# Reshaping a minibinder against BioD

The surface this binder covers on BioD, the ATP-dependent dethiobiotin synthetase of Gammaproteobacteria, lies mostly near the N-terminus, where a strand and a loop lead into a helix. The binder has 87 residues and brings its own strands, loops and helix to that patch.

Target: MVYFIAGTDTDSGKTLVASSLLHLASKQGTTLGVKPIASGCEQTPAGLRNSDALALMAESNLNLNYDRVNPFAFAPAIAPHIAAKQVGISLNADLVSAHLKTLPLNEVDFALVKAPVAGDCR

Starting binder: SLTYTYDDDDFSLEPSDDDGSVRIHHGNSVIIVDRSKDGKERTIALADDPDADFDDADLVIEVPYDIPVAEFAELLFEAMKEVAKRQ

Here is the predicted structure of the unmutated complex.
């Protein structure tokens, strides 16, 4: 079953709740949590990283590469569609949906997608 | 939709963009996951009014902000069980 959690990219309880639901579900079956879009990402030697995406990955028992979990990562801590424009990307629902369709979201027992509210994307 | 099912009971998640809280609804009851006013703790609050805020909660649990996910998940699970019993 696939769940969508909408919310801002700010430090909040949304990631803790999402990670907790993944933790509980991992006791019963296969799990995958993803955060397709993130702004305010931290630069690391491995590339841009988002702490919420890492937290969801830590509670998922199906391991994917980071770039499959968080393909649209941006360094500025601003609205994702604005951050995307600064690097020449037109972020829209079709682009995000196309990425999600490549993921085994319907193959796991519990899938969770954490994304901005519907007004910013799908 | 934002529905989570536990033991045939549906829970509806309602994230807030304004204050960063998460509300988990079951019937007329709500679990409010929020950050304390001083920012040093996270709170789990229960109320029998879907429109209640933190100050109207009848049960409040405070935990360290950096609580491990596994420990928080156990508390959240107990809160969901309590809310389900109230129906």
């Amino acid at each position: 079953m696939v769940y969508f959690i909408a919310g801002t990219d700010t430090d909040s309880g949304k990631t803790l709740v999402a990670s907790s639901l993944l933790h509980l579900a991992s006791k019963q079956g296969t799990t995958l949590g993803v955060k397709p879009i993130a702004s305010g990402c931290e630069q690391t030697p491995a590339g841009l990283r988002n702490s919420d995406a890492l937290a969801l990955m830590a509670e998922s028992n199906l391991n994917l590469n980071y770039d499959r979990v968080n393909p649209f990562a941006f360094a500025p801590a601003i609205a994702p569609h604005i951050a995307a424009k600064q690097v020449g990307i037109s972020l829209n629902a079709d682009l995000v949906s196309a990425h999600l369709k490549t993921l085994p979201l319907n193959e796991v027992d519990f899938a969770l997608v954490k994304a901005p509210v519907a007004g910013d994307c799908r | 939709s934002l529905t989570y099912t536990y033991d045939d009971d549906d829970f509806s998640l309602e994230p807030s963009d304004d204050d960063g809280s998460v509300r988990i609804h079951h019937g007329n009851s709500v679990i409010i996951v929020d950050r304390s006013k001083d920012g040093k703790e996270r709170t789990i609050a229960l109320a029998d009014d879907p429109d209640a805020d933190f100050d109207d909660a009848d049960l409040v649990i405070e935990v360290p902000y950096d609580i491990p996910v596994a420990e928080f998940a156990e508390l959240l699970f107990e809160a969901m069980k309590e809310v389900a019993k109230r129906q």

All structures here are predicted, and all binding outcomes are computed from them rather than measured. Each mutant changes binder residues and is compared with the working design, the best so far.

## L76Q

Problem: Does L76Q reduce the binder's hold?

Solution: Yes, the predicted hold is reduced. The helix residue L76 only grazes target V17 and S20, yet with glutamine no reliable pose emerges. A polar amide probably suits this greasy neighborhood poorly.

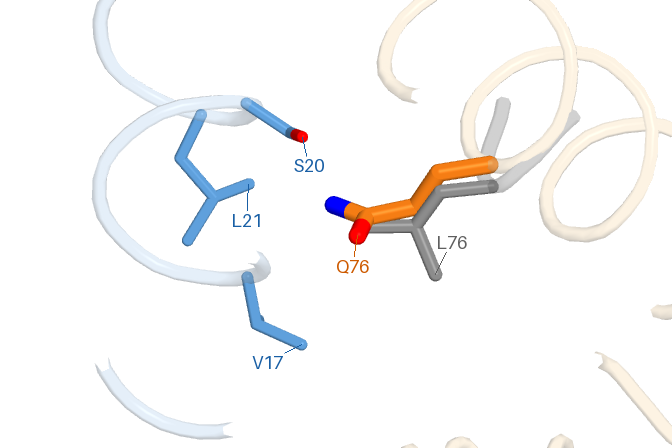
L76Q near target V17, S20 and L21, with the old side chain gray, the new one orange and target residues blue. Dashes in these pictures mark polar contacts in a single prediction; the text goes by what most predictions agree on, which may be fewer bonds.

## A73N

Problem: Does A73N strengthen, weaken or preserve binding?

Solution: It greatly weakens predicted binding. A73, on the binder's helix, nestles against target S20, H23 and L24. Asparagine yields no dependable pose, suggesting too little room for a larger, polar group.

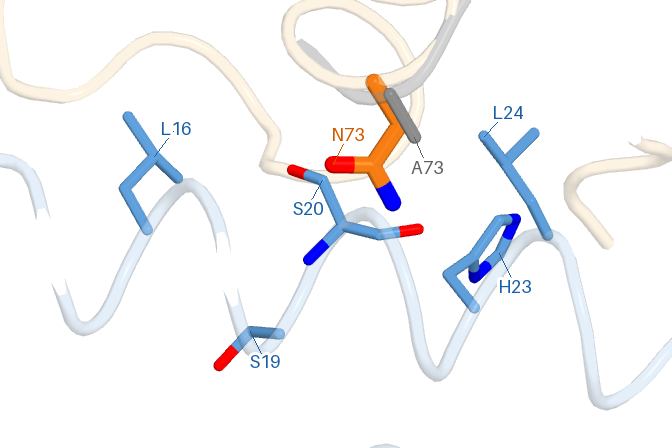
A73N laid onto the earlier pose, beside target S20, H23 and L24.

## L13I/D48A/V69P

Problem: With L13I/D48A/V69P, is binding tightened or loosened?

Solution: Loosened, in the model. The binder's strand residue L13 meets target I5, its helix residue V69 meets target S19 and E59, and loop residue D48 has no steady partner. The mutant's placement is uncertain. Proline can disturb a helix, but no substitution is isolated.

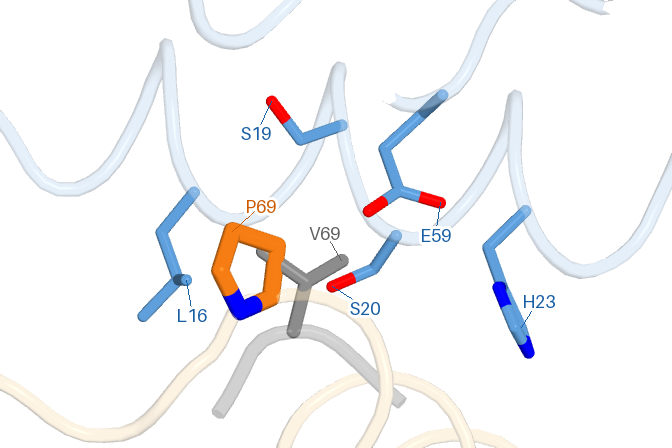
V69P near target S19 and E59.

## L2A/S21A/L76Q

Problem: Does L2A/S21A/L76Q reduce the hold?

Solution: Yes, the computed hold drops sharply. Binder L2 rests on target F4 and binder S21 brushes target K14, but the mutant settles nowhere convincingly. L76Q is unfavorable alone, and the added alanines seem to compound the damage.

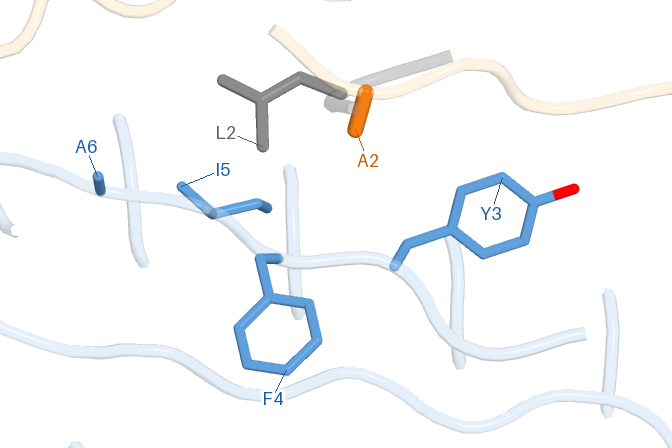
L2A near target Y3, F4 and I5.

## D17V

Problem: What is the best estimate for D17V?

Solution: Stronger predicted binding, so it enters the working design. The loop aspartate skims target G7, T8 and V117, while valine has no steady partner. Contacts don't explain the gain, though shedding a charge here may help.

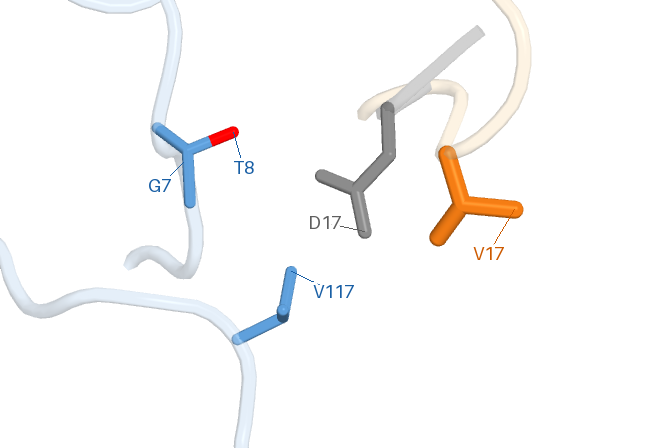
D17V near target G7, T8 and V117.

## R42M/V69R/L76I

Problem: Does R42M/V69R/L76I tighten or loosen binding?

Solution: It loosens predicted binding greatly. Binder R42 lies against target L16, binder V69 against target S19 and E59, and binder L76 just reaches target S20. No credible pose remains. Arginine may crowd valine's place, but the blame can't be divided.

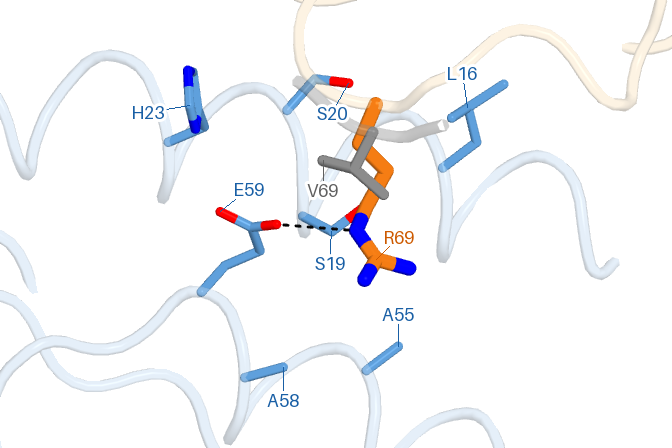
V69R near target S19, H23 and E59.

## Y6V/R42M

Problem: Does Y6V/R42M reduce the hold?

Solution: No, the modelled hold becomes firmer, and both are kept. On the binder's strands, position 6 loses a faint touch with target Q28, while M42 keeps target L16 and adds G13. Uncharged methionine plausibly suits that leucine, though Y6V may contribute.

The pose also shifts. Binder G20 gains a backbone hydrogen bond to target K14, which binder P15 and S16 release, and binder L76 replaces Y4 against target L21.

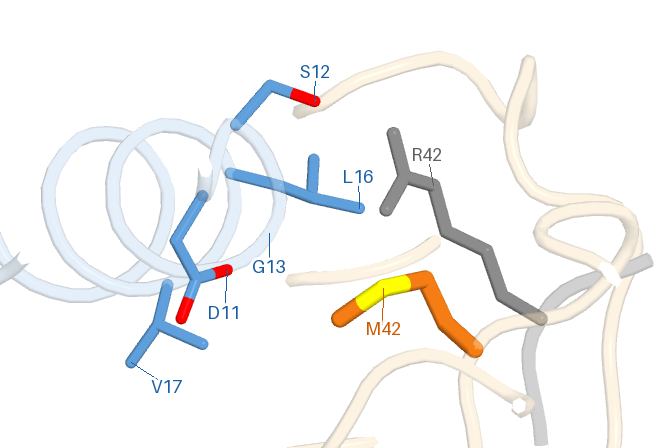
R42M near target G13 and L16.

## L2E/V33A/F77Y

Problem: Does L2E/V33A/F77Y strengthen, weaken or preserve binding?

Solution: It roughly preserves it, by this estimate, and is not kept. Binder position 2 releases target Y3 and F110, A33 scarcely reaches target V17, and binder G20 loses its hydrogen bond. Y77 covers target L24 as phenylalanine did. The contacts don't explain why these losses cost so little.

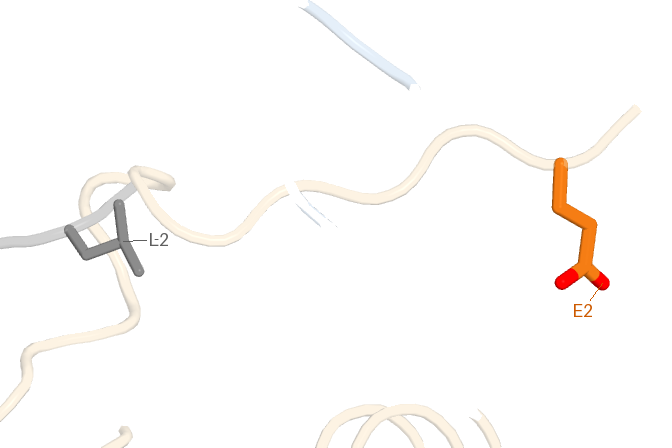
L2E, with the old binder laid onto the new pose and no target residue close enough to draw.

## Y4H/E74Q

Problem: With Y4H/E74Q, is binding tightened or loosened?

Solution: Seemingly neither, in the prediction, so the working design stands. The binder's strand position 4 lets go of target L24, its helix position 74 loses a salt bridge to target K27, and its G20 hydrogen bond disappears. None seems essential here.

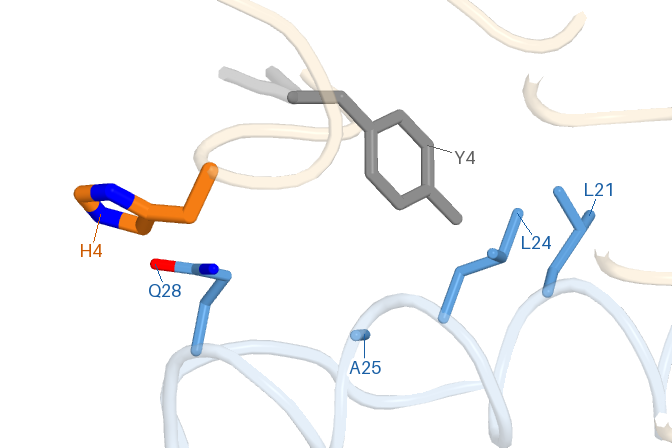
Y4H near target L21, L24 and Q28.

## L76F

Problem: Does L76F reduce the hold?

Solution: Yes, the predicted hold is greatly reduced. Phenylalanine keeps target L21 and adds V17, but the pose moves. Binder Y4 and P15 regain target L21 and K14, while binder M42 leaves target G13. Since glutamine also fares badly, this spot probably needs leucine's shape as well as its greasiness.

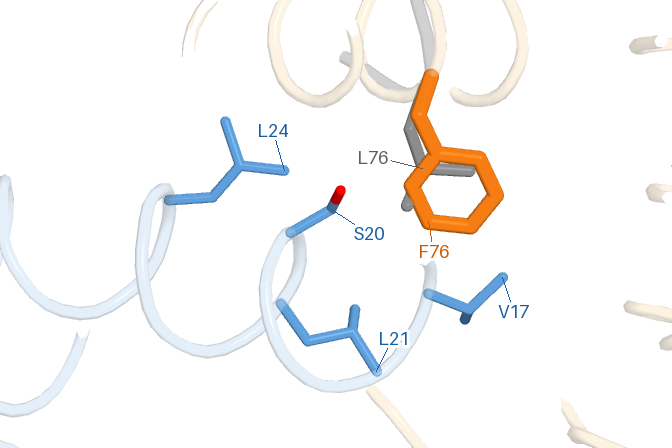
L76F near target V17, L21 and L24.

## Y4I

Problem: What is the best estimate for Y4I?

Solution: Stronger computed binding, and it is carried forward. This strand position trades target L24 for F110. Binder L13 also reaches F110, while binder S16 meets target I5 and hydrogen-bonds to the backbone of target A6. A compact hydrophobe may let the binder settle against the target's strands.

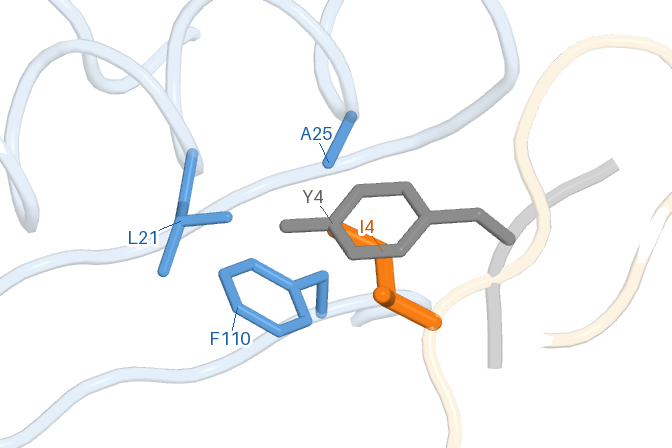
Y4I near target L21, A25 and F110, with the old binder laid onto the new pose.

## L2V/Y65F

Problem: With L2V/Y65F, is binding tightened or loosened?

Solution: Loosened, by this prediction. Binder L2 spans target M1, V2, Y3 and F110, whereas valine keeps only Y3. In a binder loop, F65 settles on target S12 and G13, where tyrosine skimmed G13 and L16. The lost strand packing may outweigh that gain.

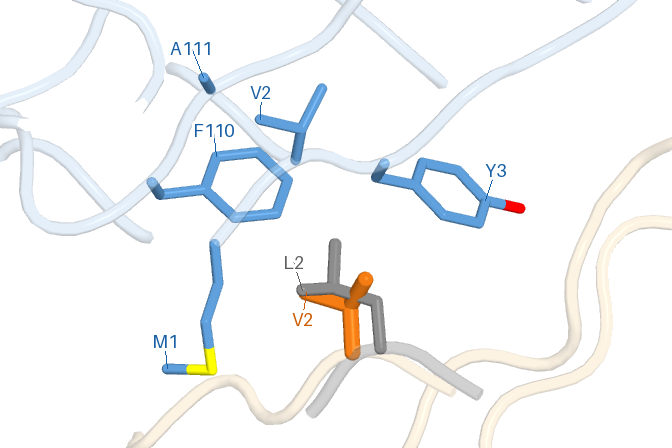
L2V near target M1, V2, Y3 and F110.

## T5S/V6L/F72L

Problem: Does T5S/V6L/F72L reduce the hold?

Solution: Yes, the modelled hold falls steeply. The binder's strand residues T5 and V6 only brush target Q28, while its helix residue F72 covers target L16. No trustworthy pose survives. Losing the ring is a plausible cause, but it is not tested alone.

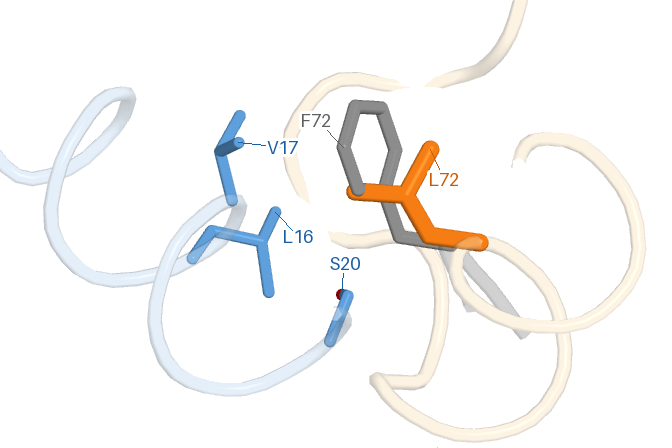
F72L near target L16, V17 and S20.

## V33Q/R35G

Problem: Does V33Q/R35G strengthen, weaken or preserve binding?

Solution: It greatly weakens predicted binding. On one binder strand, V33 meets target V17, while R35 hydrogen-bonds to target D11's backbone and lies along S12 and G13. The mutant has no clear pose. Glutamine adds polarity and glycine removes a side chain, and either could be responsible.

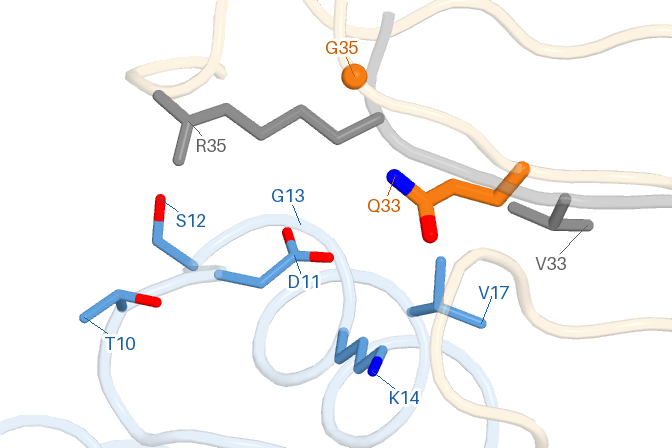
R35G and V33Q near target D11, S12, G13 and V17.

## V17D

Problem: With V17D, is binding tightened or loosened?

Solution: Much loosened, in the model. Binder V17 grazes target A6 and V117, and aspartate grazes only V117. Binder S16 gains a hydrogen bond to target K14, but binder L2, L13 and S16 lose target V2, F110 and I5, respectively. As with D17V, the loop seems better off without this charge.

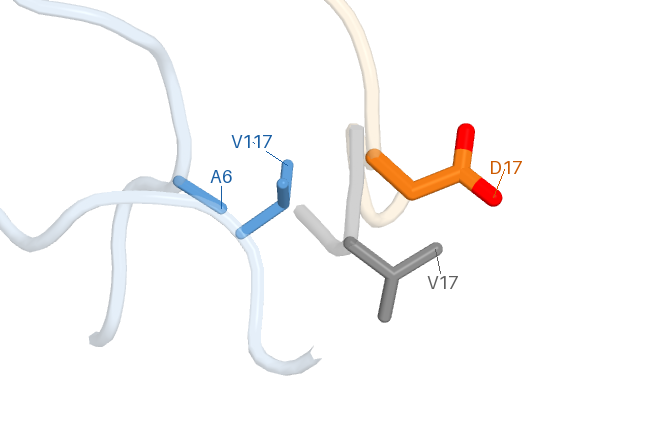
V17D near target A6 and V117.

## G20D

Problem: Does G20D reduce the hold?

Solution: Yes, the predicted hold is much reduced. The binder loop loses its backbone hydrogen bond to target K14. Binder Y65 engages target S12, but binder L2 leaves target M1 and V2, and binder I4 leaves target F110. Earlier mutants lose that bond harmlessly, so glycine's flexibility or lack of charge may matter more.

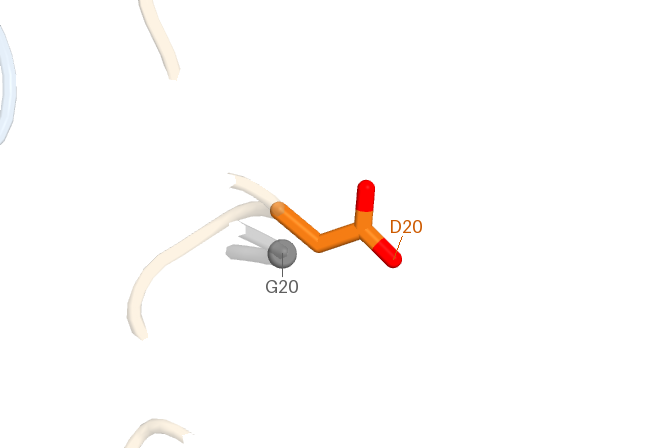
G20D, with no target residue close enough to draw.

## T3L/V6Q/V17L

Problem: What is the best estimate for T3L/V6Q/V17L?

Solution: Much weaker predicted binding. Binder position 3 swaps a light touch on target M1 for one on Q28, position 6 leaves Q28, and position 17 still grazes target V117. Binder E74 bridges to target K27, but binder L2 loses target M1 and V2, and binder I4 loses target F110. That disrupted packing is the likelier cause, with no single substitution identified.

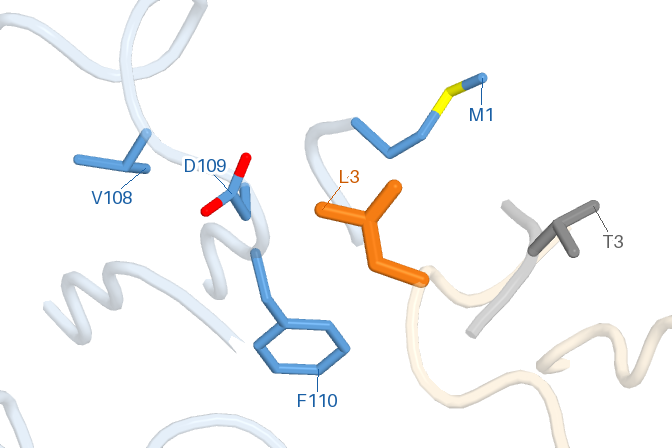
T3L near target M1 and F110, with the old binder laid onto the new pose.

## L2V/Y65F/L75K

Problem: With L2V/Y65F/L75K, is binding tightened or loosened?

Solution: Tightened, by this prediction, and all are kept. Binder V2 holds target M1, V2 and Y3 but not F110, binder F65 rests on target G13, and binder F72 adds target V17. Since L2V/Y65F alone is unfavorable, L75K makes the difference. Neither residue at this helix position steadily touches the target, so the effect is presumably indirect.

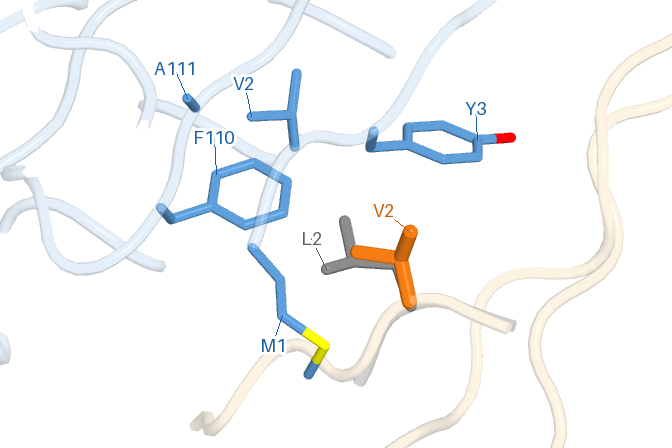
L2V near target M1, V2, Y3 and F110.

## The final design

That last mutant is the best overall, carrying L2V/Y4I/Y6V/D17V/R42M/Y65F/L75K. Its predicted binding is far better than the starting binder's, and its modelled interface is confident.

Final binder: SVTITVDDDDFSLEPSVDDGSVRIHHGNSVIIVDRSKDGKEMTIALADDPDADFDDADLVIEVPFDIPVAEFAEKLFEAMKEVAKRQ

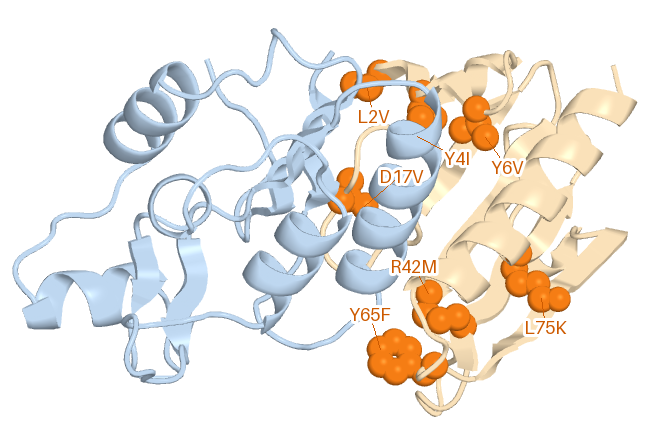
The final complex, target pale blue and binder pale orange, with side chains that differ from the start as orange spheres.

## What BioD wants from a binder

The predictions favor a largely hydrophobic, closely fitted face. Against the target's helix, the binder does best with small A73 and leucine at 76, alongside V69, F72 and an aromatic at 77. Binder I4 and L13 cover target L21 and F110, while binder V2, favored in company with K75, covers the target's N-terminus.

Around the target's loop and the start of its helix, the favored design places M42 and F65 on target G13, V22 and V33 on target V17, and R35 at target D11's backbone. Binder V17 and G20 make backbone hydrogen bonds to target K14.

The predictions argue against aspartate at binder positions 17 and 20, asparagine at 73, and glutamine or phenylalanine at 76. Proline or arginine at 69, leucine at 72 and V33Q/R35G also deserve caution, though the evidence against them comes only from combined substitutions.